Nanobody designs against the CoA-binding domain-containing protein of Ruminiclostridium sufflavum

A phenylalanine on a helix of the target is the landmark of this site, with hydrophobic side chains and several lysines and arginines around it. The target is a CoA-binding domain-containing protein from Ruminiclostridium sufflavum, and the binder is a nanobody (VHH) of 122 residues. All structures and outcomes here are computed, so any statement about binding is a prediction from a modelled interface and not a measurement.

Target sequence: MSGEKLLEEEMLEKRVWAVVGANQDPEKFGNRIYNKLKARGYEVYPVNPMYESIDGDKCYKDLSSLPVLPDVIDMVVSPKRGKAFIDEAASLGIRYIWLQPGTHDGGILKQIDELELQGVQACVLVALR

Starting nanobody: QVQLVETGGGLVQAGGSLRLSCAASGNISGYIIKGWYRQAPGKQRELVAAIFIDGQPLYADSVQGRFTISRDNAKNAVYLQMNSLTPEDTAVYFCNAERPADEDTWEHTNYWGQGTQVTVSS

A model of the two together, with the target as the first chain:
Amino acid sequence: MSGEKLLEEEMLEKRVWAVVGANQDPEKFGNRIYNKLKARGYEVYPVNPMYESIDGDKCYKDLSSLPVLPDVIDMVVSPKRGKAFIDEAASLGIRYIWLQPGTHDGGILKQIDELELQGVQACVLVALR
Amino acid sequence: QVQLVETGGGLVQAGGSLRLSCAASGNISGYIIKGWYRQAPGKQRELVAAIFIDGQPLYADSVQGRFTISRDNAKNAVYLQMNSLTPEDTAVYFCNAERPADEDTWEHTNYWGQGTQVTVSS
Repeated sequence: MSGEKLLEEEMLEKRVWAVVGANQDPEKFGNRIYNKLKARGYEVYPVNPMYESIDGDKCYKDLSSLPVLPDVIDMVVSPKRGKAFIDEAASLGIRYIWLQPGTHDGGILKQIDELELQGVQACVLVALR
Repeated sequence: QVQLVETGGGLVQAGGSLRLSCAASGNISGYIIKGWYRQAPGKQRELVAAIFIDGQPLYADSVQGRFTISRDNAKNAVYLQMNSLTPEDTAVYFCNAERPADEDTWEHTNYWGQGTQVTVSS
């Protein structure tokens, strides 16, 4: 089992998640990811400044506005938009970053390394099957 | 802006096979998700299969083991091999590609083909 796979399994054992890039459209994977985590019993908070609610749940503009500190940040936004959220996560003491497909580049990976965060590149829809 | 065109639909007997192809007008290798959805009359459009940028597939439970999604990044193409077809597979099949959000949007952008009819006779 690779070191990244072991980290992936460790992160999936964490209870509280924030999904940055959750959305309202069930034909988009940001909605599917949010709902998959909820269906599997995680405590999940949607973060997207575009919305006040997602599927009847309150949606938050940023990580600082969340009512609890999440253990894992599930990134579902482009690298450009993700940079600020990773900085915010680090400033709040959040150490685990789950990078969905399409959310990372060399800059994001370098940022995670420099901030001494722990990140994986994986998809929860695959990992939780 | 990318256009998706499906081919390979048609009429087939139960137990038969079809191969759907989706040709993109431009480079979709960097798109995070490519997939197939289907819509039967009177039903909501549902995910059939997806392939992620890293090549991992995801299937709806109803097609697991019978359908196989694949891609050819050099040809900007996505394929769906459908085996052991039943009348319940009758639907319009749509190719889908999801591009990461850019500077103008917070959300990934979905592109859809026009659809191709698959009819499975009993």

Numbering runs sequentially along each chain and follows no antibody scheme. In the starting model, the landmark, target Phe29, lies against the nanobody's Ile33 in CDR1 and Phe52 in CDR2. CDR3 reaches across to the target's Pro49, Met50, Arg81 and Phe85, while the framework meets target Glu27 and Arg32. Every substitution below is in the nanobody, and each design is compared with the parent sequence, meaning the best one up to that point.

Design 1. With Phe52→Leu and Tyr59→Val in CDR2 and Asp104→His in CDR3, the modelled interaction gets much weaker. In the parent, the Phe52 ring covers the target's Phe29, Pro101, Cys123 and Val126. Tyr59 hydrogen-bonds through its backbone to target Arg129, and Asp104 only grazes target Arg81. The variant cannot be placed reliably, so its contacts are unknown. A leucine may fill the hydrophobic patch less well than a flat ring, but the other substitutions could be responsible too.

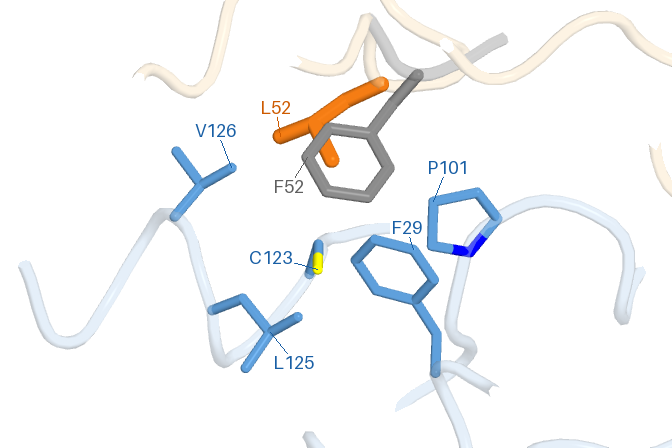
Phe52→Leu laid onto the earlier pose near target Phe29, Pro101, Cys123 and Val126, with the old side chain gray, the new one orange and target residues blue. The close-ups each come from a single predicted structure, whose polar contacts are dashed; the description keeps to bonds found in a majority of the models.

Design 2. Ala50→Arg in CDR2 weakens the modelled interaction sharply. The alanine sits at the edge of contact with target Phe29, and the arginine variant has no dependable pose. A long, charged side chain probably finds too little room beside that ring and no partner for its charge.

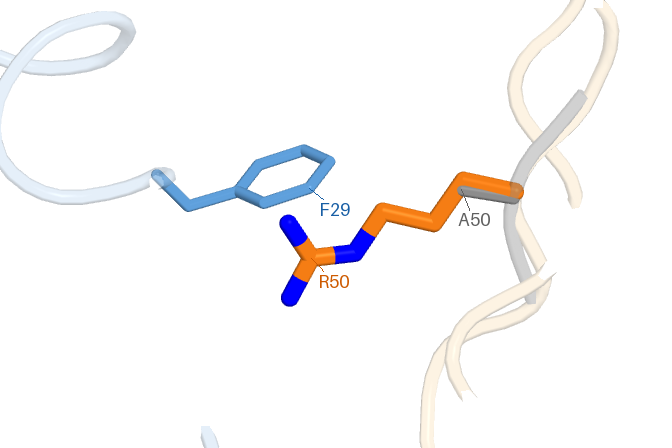
Ala50→Arg laid onto the earlier pose beside target Phe29.

Design 3. Pairing Phe52→Tyr in CDR2 with Glu107→Leu in CDR3 makes the modelled interaction far weaker. In the parent, Glu107 forms a salt bridge with target Lys28 and both hydrogen-bonds to and rests against target Tyr51. Leucine can make neither polar bond, while tyrosine brings a hydroxyl into the largely nonpolar surroundings of Phe52. Either could be costly, and with no trustworthy pose the two cannot be separated.

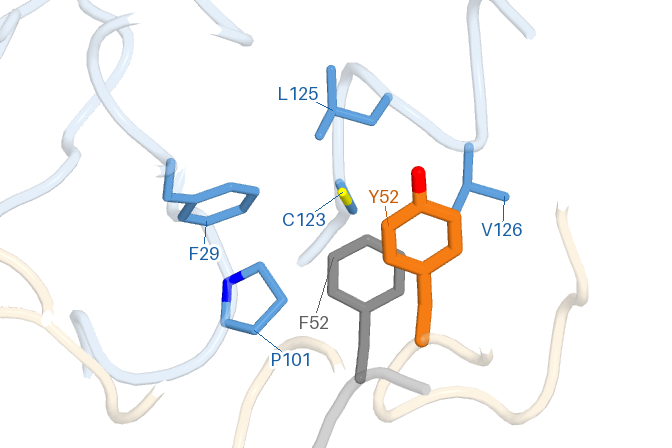
Phe52→Tyr among target Phe29, Pro101, Cys123, Leu125 and Val126.

Design 4. After Asn110→Ala in CDR3, the modelled interaction is weaker. The asparagine only brushes the target's Glu27 and Lys28, yet the alanine variant has no well-defined placement. Such light contacts do not explain the loss, though a polar group here may help shape the loop. The starting sequence remains the parent.

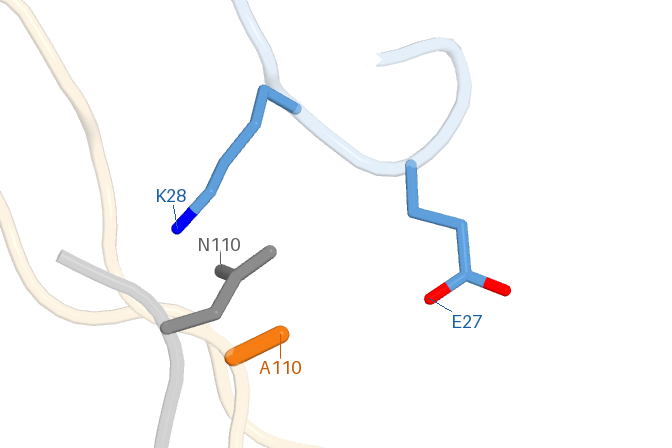
Asn110→Ala next to target Glu27 and Lys28.

Design 5. His108→Phe in CDR3 strengthens the modelled interaction. The histidine's contribution is a backbone hydrogen bond to target Lys28. Phenylalanine keeps that bond and also settles against target Val77 and Thr103, and elsewhere the binder's Asp104 gains a backbone hydrogen bond to target Arg81. The larger, less polar ring appears to bury surface that histidine leaves unused. This design becomes the parent sequence.

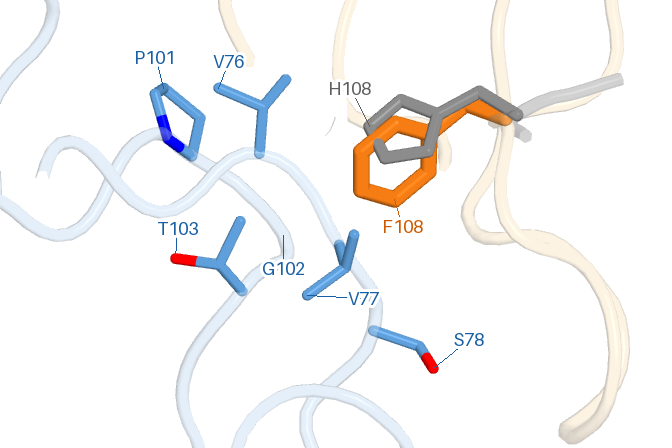
His108→Phe with target Val76, Val77, Ser78, Pro101, Gly102 and Thr103.

Design 6. Ile33→Val in CDR1, Asp54→Asn in CDR2 and Trp106→Tyr in CDR3 together make the modelled interaction much stronger. Val33 stays against target Phe29, and Asn54 comes lightly up to target Pro101, where the aspartate had no lasting contact. Tyr106 occupies the same pocket as the tryptophan, lined by the target's Pro49, Met50, Val77, Arg81 and Phe85, and adds a backbone hydrogen bond with target Asn48.

Neighbouring binder residues adjust as well. Ile53 now meets target Pro101, and Thr105 lies against target Met50 and takes over from Asp104 in bonding through the backbone to target Arg81. Framework Tyr37 loses contact with target Arg32. Both loops may be seating more closely, but no single substitution can be credited. All three pass into the new parent sequence.

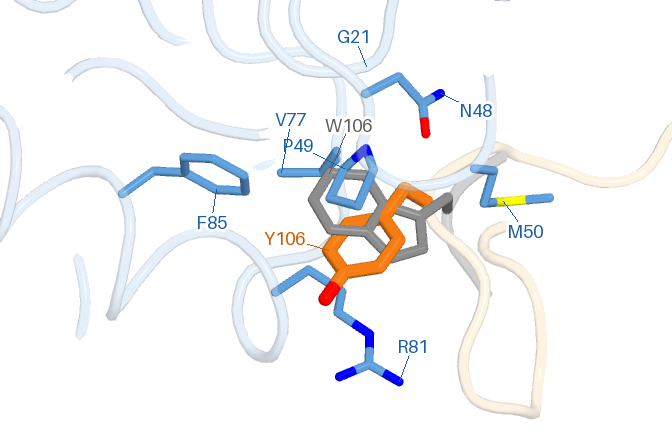
Trp106→Tyr among target Asn48, Pro49, Met50, Val77, Arg81 and Phe85.

Design 7. With Tyr106→Pro, the modelled interaction falls off steeply. Proline touches target Met50 and makes a backbone hydrogen bond to target Arg81, but gives up the rest of the pocket and the bond to target Asn48. The binder's Thr105 loses its contacts with target Met50 and Arg81, and its Tyr37 no longer leans on target Glu27. The likely cost is a vacated pocket combined with a constrained loop backbone.

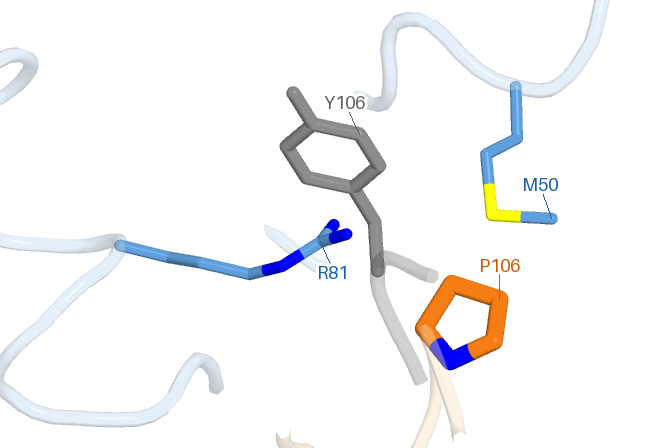
Tyr106→Pro near target Met50 and Arg81, with the old binder laid onto the new pose.

Design 8. Tyr106→Ser gives a weaker modelled interaction. Of the pocket that tyrosine fills, serine keeps only a faint contact with target Met50. The binder's Thr105 again lets go of target Met50 and Arg81, and its Phe52 parts from target Val126, although Asn54 moves closer to target Pro101. Serine seems simply too small for the pocket. The loss is milder than with proline, perhaps because serine leaves the backbone flexible.

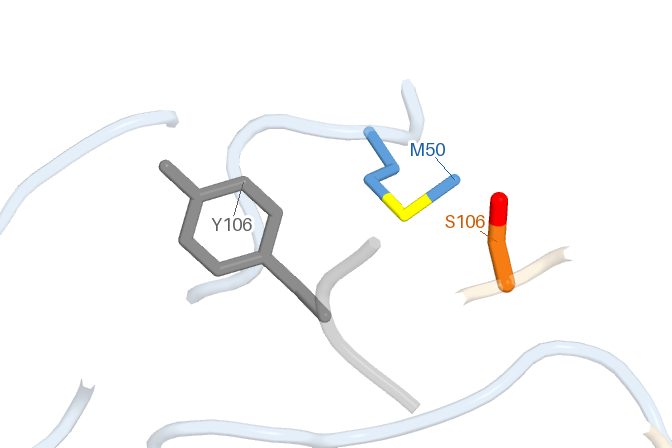
Tyr106→Ser near target Met50, with the old binder laid onto the new pose.

Design 9. Asp104→Asn in CDR3 leaves the modelled interaction about the same. In the current parent, the aspartate lies against target Arg81 and forms a salt bridge with it. The neutral asparagine hardly reaches that arginine, while the binder's Asn110 gains contact with target Lys28. The salt bridge may add little, as is common for charge pairs open to water, or the new contact may offset its loss. The parent keeps Asp104.

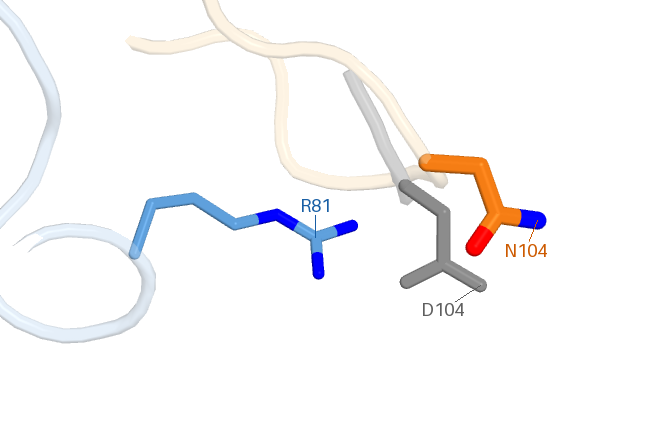
Asp104→Asn beside target Arg81.

Design 10. When Pro57→Lys in CDR2 is combined with Asn110→Ser in CDR3, the modelled interaction gets stronger. Position 57 stays at the fringe of target Val126 with either side chain. Ser110 gives up the hydrogen bond that asparagine makes in this parent to the backbone of target Glu27, and only skims target Lys28.

The gains appear nearby in CDR2. Asn54 rests on target Pro101, and Gln56 meets target Ala122 and hydrogen-bonds to the backbone of target Cys123. Meanwhile, contacts lapse between binder Tyr37 and target Glu27 and between binder Phe52 and target Val126. Removing the proline may let CDR2 settle differently, although neither substitution is tested alone. Both are carried into the parent sequence.

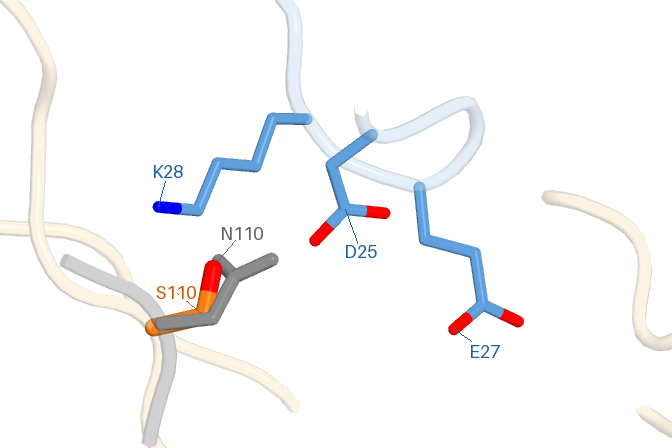
Asn110→Ser near target Asp25, Glu27 and Lys28.

Design 11. Glu107→Asp produces no real change in the modelled interaction. The shorter acid keeps the salt bridge to target Lys28 and trades glutamate's contacts with target Met50 and Tyr51 for a hydrogen bond to target Asn23. This polar edge of the site apparently offers a carboxylate more than one arrangement. Glu107 stays in the parent.

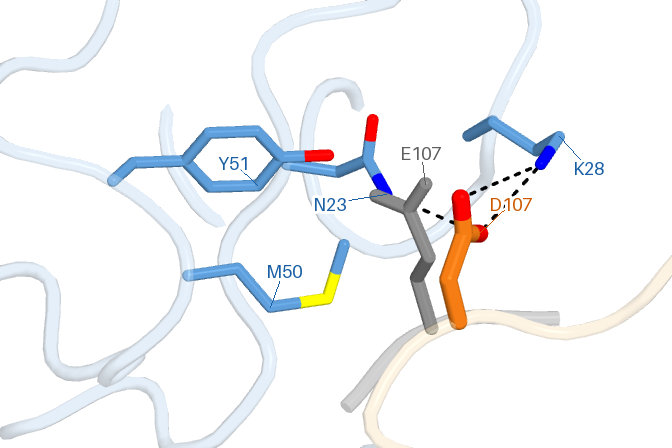
Glu107→Asp among target Asn23, Lys28, Met50 and Tyr51.

Design 12. With Gln56→Glu in CDR2 and Glu103→Ser in CDR3, the modelled interaction holds level. Glu56 reproduces the glutamine's contacts with target Ala122 and Val126 and its hydrogen bond to the backbone of target Cys123, and fits more closely against that cysteine. Glu103 pairs with target Lys80 in the starting model, but has no persistent contact in this parent, and neither does serine. The salt bridge from binder Glu107 to target Lys28 disappears without an evident net cost. Neither substitution is kept.

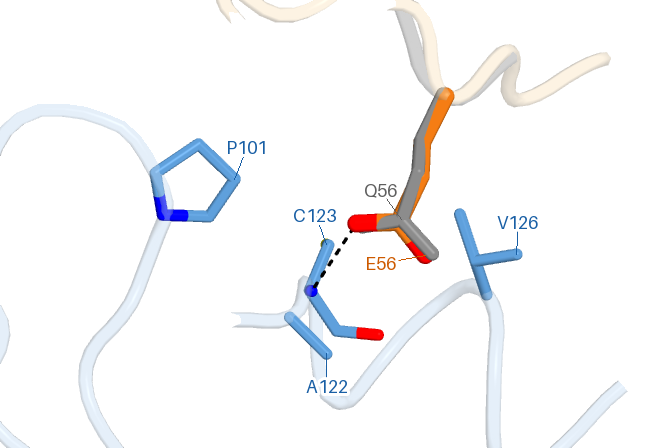
Gln56→Glu with target Pro101, Ala122, Cys123 and Val126.

Design 13. Leu58→Pro in CDR2 plus Tyr106→His in CDR3 greatly weakens the modelled interaction. Proline retains the leucine's contacts with target Leu125 and Val126 but no longer reaches target Arg129. Histidine touches only target Pro49, whereas tyrosine spans the pocket and hydrogen-bonds to target Arg81. The binder also loses contacts from Ile53 to target Pro101, from Glu107 to target Lys28 and from Phe108 to target Val76. A smaller, more polar ring probably suits the pocket poorly, but the proline may distort CDR2 as well.

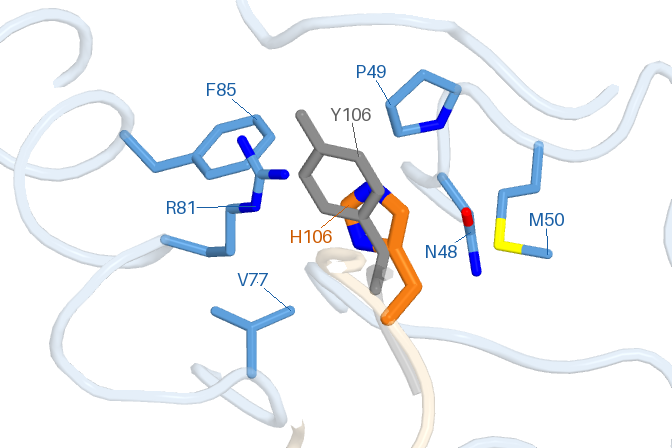
Tyr106→His among target Asn48, Pro49, Met50, Val77, Arg81 and Phe85.

Design 14. The modelled interaction is far weaker with Phe52→Leu and Phe108→Ile, and no reliable complex emerges. In the parent, Phe52 lies against the target's Phe29, Pro101 and Cys123, and Phe108 against its Val76 and Val77. Both replacements are hydrophobic, which suggests that size or flat shape matters at one or both positions.

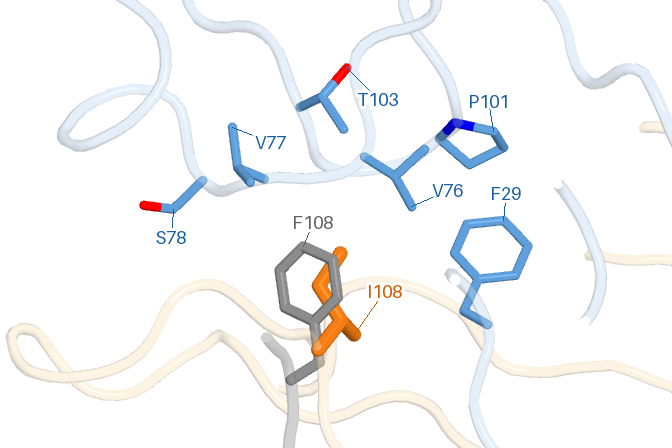
Phe108→Ile near target Phe29, Val76, Val77, Pro101 and Thr103.

Design 15. Ile32→Val in CDR1, together with Glu107→Asp, leaves the modelled interaction essentially unchanged. Valine sits on target Gly102 just as isoleucine does, so the extra carbon seems unnecessary. Asp107 again pairs with target Lys28, this time also lying against it and target Met50, while the contacts with target Tyr51 are lost. The parent sequence stands.

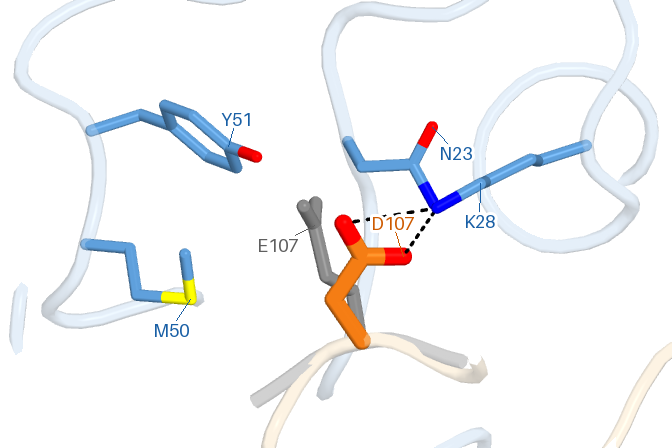
Glu107→Asp near target Asn23, Lys28, Met50 and Tyr51.

Design 16. Leu58→Asn in CDR2, with Thr105→Asp and Phe108→Leu in CDR3, makes the modelled interaction much weaker. In the parent, Leu58 rests on the target's Leu125, Val126 and Arg129, Thr105 on its Met50, and Phe108 on its Val76 and Val77. The variant puts an amide and a charge next to nonpolar surfaces and removes a ring. Any of these could contribute, and the pose is too uncertain to show which.

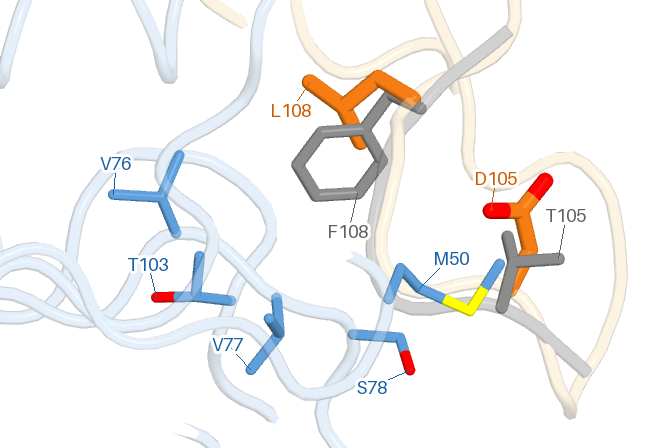
Phe108→Leu and Thr105→Asp near target Met50, Val76, Val77, Ser78 and Thr103.

The best sequence overall is design 10, which carries Ile33→Val, Asp54→Asn, Pro57→Lys, Trp106→Tyr, His108→Phe and Asn110→Ser. Its interface is modelled with confidence, and its predicted interaction is much stronger than that of the starting nanobody.

Final nanobody: QVQLVETGGGLVQAGGSLRLSCAASGNISGYIVKGWYRQAPGKQRELVAAIFINGQKLYADSVQGRFTISRDNAKNAVYLQMNSLTPEDTAVYFCNAERPADEDTYEFTSYWGQGTQVTVSS

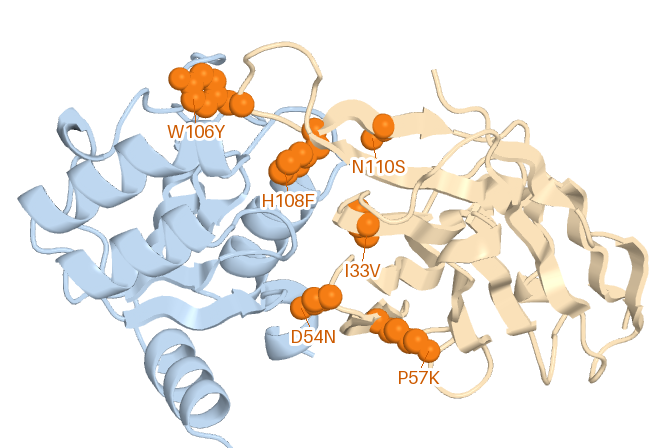
The whole final complex, with the target pale blue, the binder pale orange and the side chains that differ from the start as orange spheres.

The predictions favor a binder that covers this target's nonpolar patches with aromatic rings. Binder position 106 calls for a large ring in the pocket formed by target Pro49, Met50, Val77, Arg81 and Phe85. Tyrosine serves in the best design, and both serine and proline weaken the modelled interaction. At binder position 108, phenylalanine against target Val76 and Val77 is preferred to histidine. Keeping the binder's Phe52 beside target Phe29 and Pro101, and its Leu58 on target Leu125 and Val126, also looks prudent, though each is only ever replaced alongside other residues.

The polar rim is more forgiving in these models. Either acid works at binder position 107 near target Lys28, position 104 accepts aspartate or asparagine, and position 56 tolerates glutamine or glutamate by the backbone of target Cys123. The predictions argue against arginine at binder position 50 beside target Phe29, against alanine at position 110, and above all against leaving the pocket around position 106 unfilled.